Q: The target is a DUF1488 family protein from Hyphomicrobiales, and the binder is a nanobody.

Target sequence: MSLSFPNQSRSYEEAGKRIRFIGHDGMFEIPFFAGSDLFPGVTSEAGYLRAFDDARVSVYKAARRAYSAGRKPVYVLTRVDFG

Starting design: EVQLVESGGGLVQPGGSLTLSCAASGSLSKIFQVAWYRQAPGKKRELVAGISKYGSPLYMDSVKGRFTISRDNAKNSVYLQMNSLRAEDTAVYYCTAVYIDTIRNDHTIYWGQGTLVTVSS

How does the starting design sit on the target?

A: Its CDR1 and CDR2 meet the target strand around Phe28 and Glu29, while CDR3 reaches target Arg18, Arg20, Phe33, Pro73 and Val74. The framework joins in, with Tyr37 against target Pro73, and Leu47 and Met60 against target Arg71. Numbering is sequential along each chain, not by an antibody scheme. All structures and binding outcomes here are computed, not measured.

Q: What does Q33W+D106V do?

A: It ranks far worse than the start, which stays the parent sequence. Binder Gln33 lies against target Phe28 and hydrogen-bonds to the Glu29 backbone, while binder Asp106 forms a salt bridge with target Arg18. Tryptophan may be too bulky, and valine has no charge to pair, but the variant cannot be placed reliably and neither mutation is isolated.

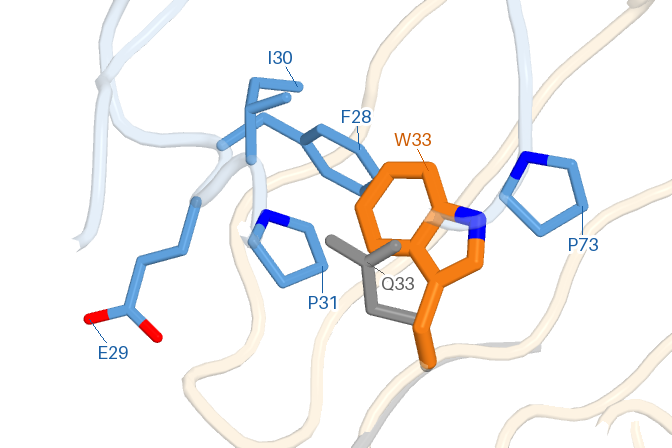
Q33W overlaid on the parent's pose, with the old side chain gray, the new one orange, and target Phe28, Glu29, Ile30, Pro31 and Pro73 blue. Each close-up shows one of several predicted models, with close polar atoms joined by dashes; the text follows the consensus of the predictions, so the two can differ.

Q: How about I109R?

A: It is predicted to impair binding severely. Ile109 in CDR3 rests on target Pro73, and no dependable pose emerges with arginine. A long, charged side chain probably suits this nonpolar spot poorly.

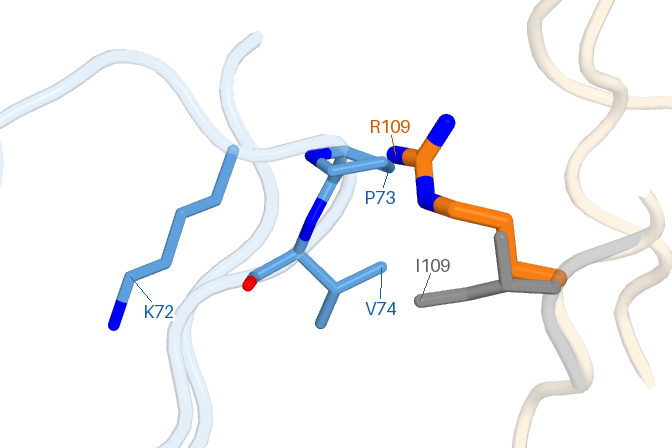
I109R overlaid on the parent's pose, beside target Lys72, Pro73 and Val74.

Q: What happens with N105G?

A: This design ranks better and becomes the parent sequence. Binder Asn105 hydrogen-bonds to target Arg20 and the backbones of Ser11 and Arg18, and touches Glu13. Glycine has only a backbone hydrogen bond to target Arg18, while binder Asp106 trades its salt bridge with that arginine for a backbone hydrogen bond. Added flexibility may let CDR3 settle differently, though the contacts alone do not explain the gain.

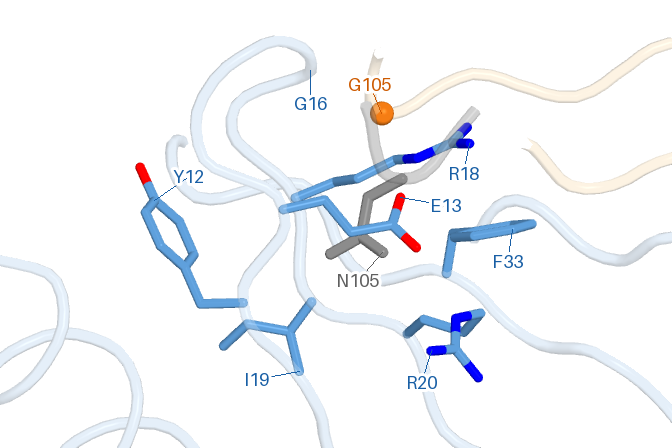
N105G among target Glu13, Arg18, Arg20 and Phe33.

Q: And Y54P?

A: It is computed to be favorable and is carried forward. Tyr54 in CDR2 only grazes target Glu29, and proline makes no lasting contact. Nearby, binder Ser52 gains contact with Glu29 and a hydrogen bond to its backbone, although binder Gln33 loses its packing against target Phe28. The benefit may be indirect, through the shape of the loop.

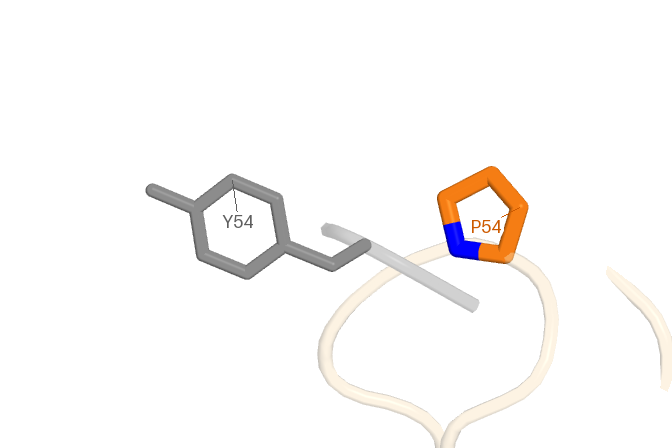
Y54P, with the old binder overlaid on the new pose and no target residue near enough to draw.

Q: How does I51W+S52H fare?

A: It is expected to be a much weaker binder and is dropped. Binder Ile51 scarcely reaches target Phe28, whereas Ser52 fits against target Phe28 and Glu29 and bonds to the latter's backbone. The variant has no trustworthy pose. Either larger side chain could crowd CDR2.

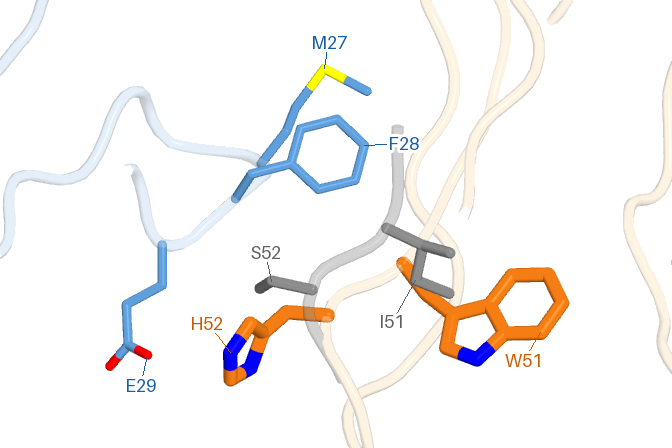
I51W+S52H beside target Met27, Phe28 and Glu29.

Q: What about Q33I?

A: It ranks far worse. In the parent, binder Gln33 hydrogen-bonds to the backbone of target Glu29, which isoleucine's side chain cannot do. The new placement is uncertain, but this single mutation suggests that the slender, polar glutamine matters, consistent with the earlier tryptophan design.

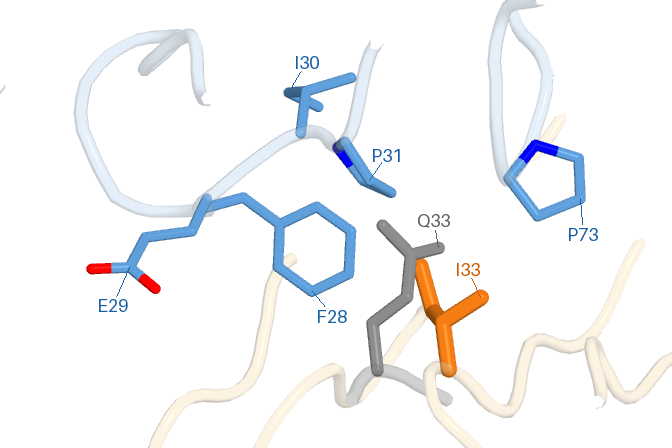
Q33I with target Phe28, Glu29, Ile30, Pro31 and Pro73.

Q: What comes of I103K+G105N?

A: The pair is predicted to improve binding, and both enter the parent sequence. The restored binder Asn105 again bonds to target Arg20 and the Ser11 and Arg18 backbones, and it touches target Glu13 and Phe33. Binder Lys103 skims target Glu13 and Ala15, where isoleucine skims only Ala15. Binder Thr102 and Arg104 gain contacts with target Arg20 and Ala15 respectively, and binder Gln33 regains target Phe28, although binder Ile100 leaves target Arg20 and binder Asp106 loses its bond to target Arg18. Lysine may suit the nearby negative charge, but neither mutation can be credited alone.

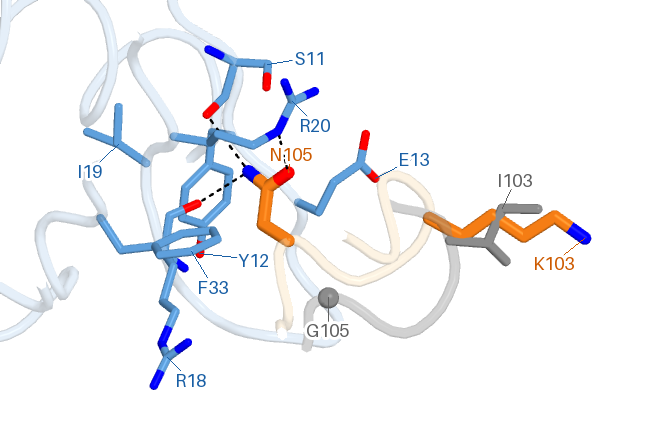
I103K+G105N with target Ser11, Glu13, Arg18, Arg20 and Phe33.

Q: And P54Y+P57I?

A: This design ranks better and is the new parent sequence. The returning binder Tyr54 lies against target Glu29, which proline hardly reaches, while binder position 57 only brushes target Phe28 before and after. Binder Ser52 shifts its hydrogen bond from the backbone of Glu29 to the side chain, and binder Ser56 adds another. Ser56 also gains the Phe28 contact that Ser52 loses, and binder Phe32 leaves target Ile22. Removing both prolines may free CDR2 to arrange its hydroxyls around the glutamate.

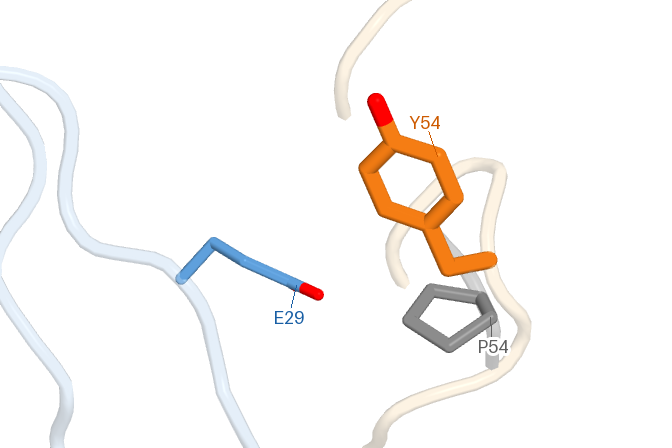
P54Y beside target Glu29.

Q: What is the effect of S56G+T102D?

A: It is computed to be strongly unfavorable. Binder Ser56 contacts target Met27 and Phe28 and hydrogen-bonds to Glu29, whereas glycine makes only glancing contact with them. Binder Asp102 turns threonine's contact with target Arg20 into a salt bridge, while binder Asn105 stops packing against that arginine. Losing the serine may outweigh the new charge pair, though the aspartate could carry its own cost.

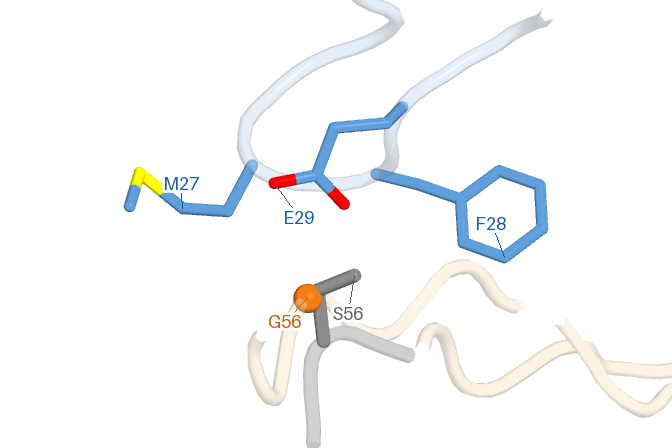
S56G beside target Met27, Phe28 and Glu29.

Q: How does I51P+I109L compare?

A: It ranks far below the parent sequence, with no reliable pose. Binder Ile51 has little contact with target Phe28, but proline there could disturb the nanobody's own strand. Binder Ile109 sits on target Pro73 and Val74, where leucine's different branching might fit less well. Either could be responsible.

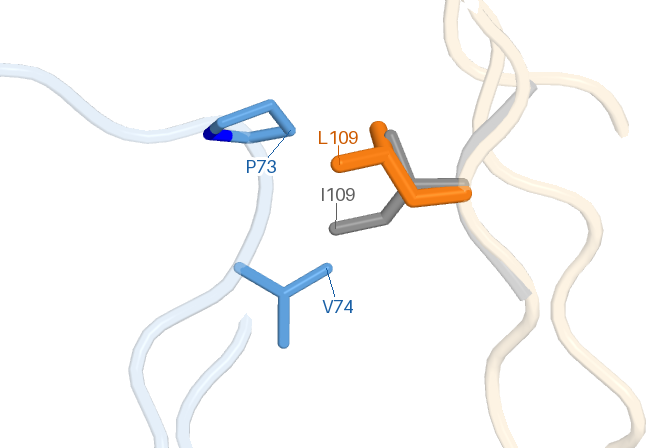
I109L overlaid on the parent's pose, beside target Pro73 and Val74.

Q: What does G50T do?

A: It is predicted to impair binding greatly. Binder Gly50 lies just within reach of target Phe28, and the threonine variant cannot be positioned with confidence. Having no side chain here may leave room for the target's ring.

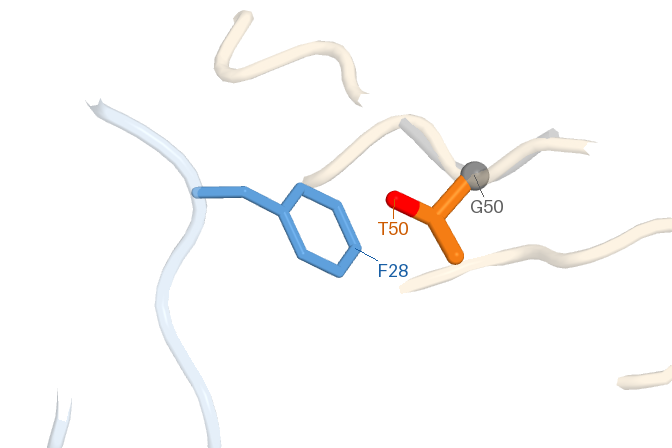
G50T overlaid on the parent's pose, beside target Phe28.

Q: And R104K+N105P?

A: A much weaker binder is expected. Binder Arg104 touches target Ala15 and shares a backbone hydrogen bond with target Gly16, while lysine merely grazes target Glu13. Binder Pro105 meets target Ala15 and Gly16 and bonds through its backbone to Arg18, but it lacks asparagine's bonds to target Ser11 and Arg20. Binder Thr102 also loses Arg20. The pair appears to reshape the loop at the expense of its polar network.

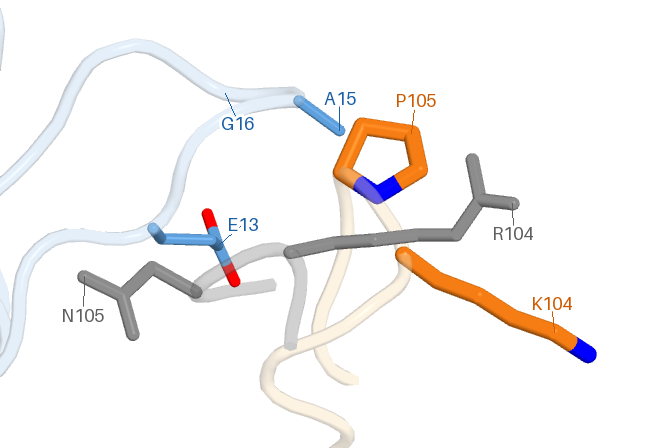
R104K+N105P near target Glu13, Ala15 and Gly16, with the old binder overlaid on the new pose.

Q: What about V98I+D106Y?

A: It ranks far worse. Binder position 98 contacts target Pro73 and Val74 with either side chain, and binder position 106 stays at the fringe of target Arg18 and Phe33. Binder Leu58 loses target Asp25, and binder Asn105 gains a backbone hydrogen bond to target Arg18. These small changes do not explain so large a drop.

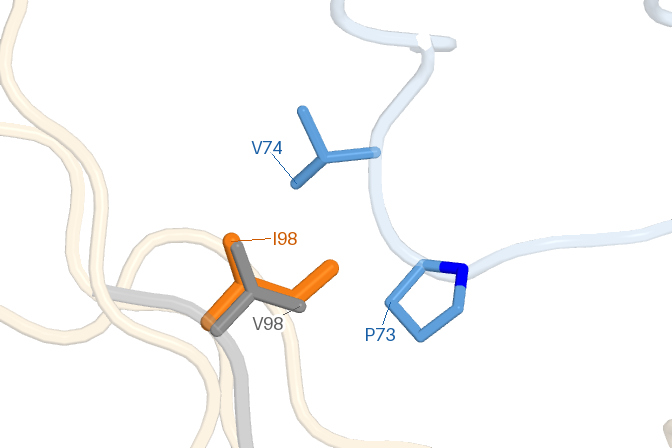
V98I beside target Pro73 and Val74.

Q: How does S52K+R104V turn out?

A: The pair is computed to be highly unfavorable, and its pose is unresolved. In the parent, binder Ser52 hydrogen-bonds to target Glu29, and binder Arg104 lies along target Ala15 and Gly16. Lysine could complement the glutamate's charge but may be too large, as histidine may be at this position. Valine could also alter the CDR3 backbone.

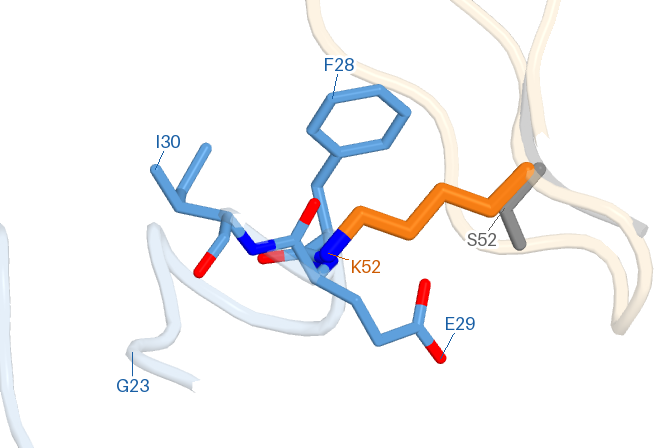
S52K overlaid on the parent's pose, with target Gly23, Phe28, Glu29 and Ile30.

Q: What happens with K103R?

A: It ranks about the same, so the parent sequence keeps lysine. Binder Lys103 brushes target Glu13, and arginine adds only a faint contact with target Ala15. Both are long and positive, and this peripheral position seems not to distinguish them.

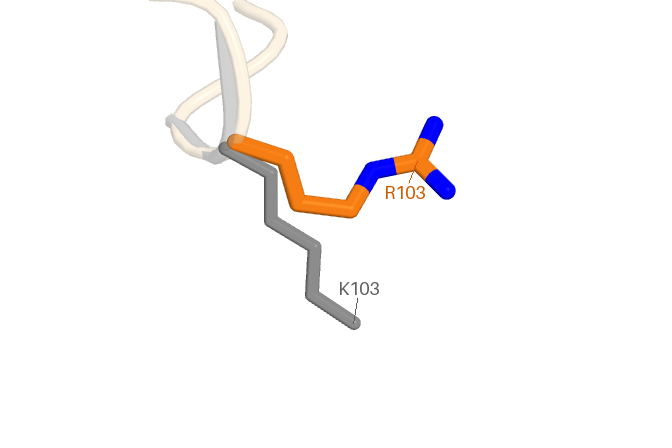
K103R, with no target residue near enough to draw.

Q: And Y54R?

A: Predicted binding is essentially unchanged, and tyrosine stays. Binder Arg54 replaces the ring's contact with target Glu29 by a salt bridge. Binder Ser52 and Ser56 lose their hydrogen bonds to that glutamate, though Ser52 regains target Phe28. One way of engaging the carboxylate seems to substitute for another.

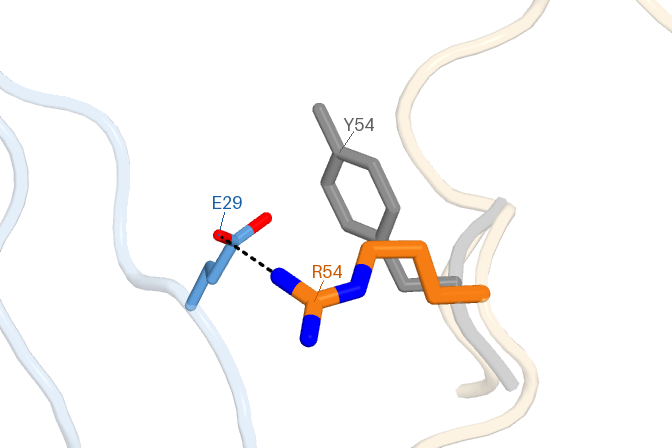
Y54R beside target Glu29.

Q: What does G50E+L58I do?

A: It is predicted to impair binding sharply. Unlike glycine, binder Glu50 presses against target Phe28 and forms a salt bridge with target Arg71. Binder Ile58 keeps leucine's contact with target Phe28 but loses Asp25. The pose shifts, and despite some new contacts, binder Phe32 leaves target Glu29 and Pro31, and binder Ser52 loses its hydrogen bond. Together with G50T, this suggests that a side chain at position 50 gets in the way, although L58I may contribute.

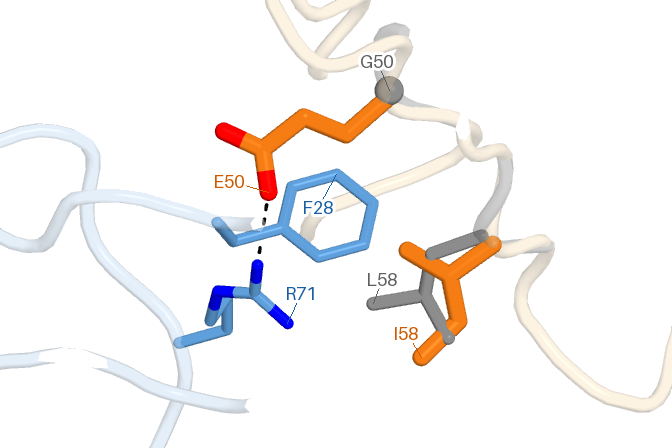
G50E+L58I near target Phe28 and Arg71, with the old binder overlaid on the new pose.

Q: Which design ranks best overall?

A: The parent sequence that results from P54Y+P57I ranks far better than the start, with a confidently predicted interface. Because binder Tyr54 and Asn105 are both restored, its net difference from the start is just P57I+I103K. Neither new side chain makes much contact with the target, so the pair may act by changing how the loops sit.

Best design: EVQLVESGGGLVQPGGSLTLSCAASGSLSKIFQVAWYRQAPGKKRELVAGISKYGSILYMDSVKGRFTISRDNAKNSVYLQMNSLRAEDTAVYYCTAVYIDTKRNDHTIYWGQGTLVTVSS

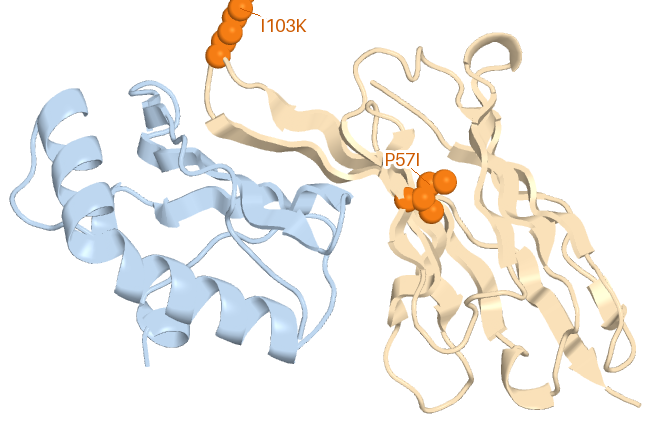
The whole final complex, with the target pale blue, the binder pale orange and the side chains changed by P57I+I103K as orange spheres.

Q: What does this target want from a binder?

A: The predictions favor a close fit at three patches. Around target Phe28 and Glu29, they favor the binder's Gln33 for a hydrogen bond to the backbone, small hydroxyl side chains at 52 and 56, and glycine at 50, with Phe32 and Leu58 alongside. Binder position 54 is permissive, and isoleucine at 57 is favored in company with Tyr54.

At target Pro73 and Val74, they favor nonpolar contact from binder Val98 and Ile109, flanked by framework Tyr37 and Trp111. Around target Arg18 and Arg20, the best design uses hydrogen bonds from binder Asn105 and His107, supported by Thr102 and Arg104, though glycine at 105 also ranks well in an earlier background. Lysine and arginine serve about equally at binder position 103.

The predictions most directly disfavor isoleucine at binder position 33, threonine at 50 and arginine at 109. Paired mutations also caution against bulk at 52, glycine at 56, and proline at 51 or 105. A new salt bridge brings no predicted gain in these designs, where it comes with the loss of existing hydrogen bonds.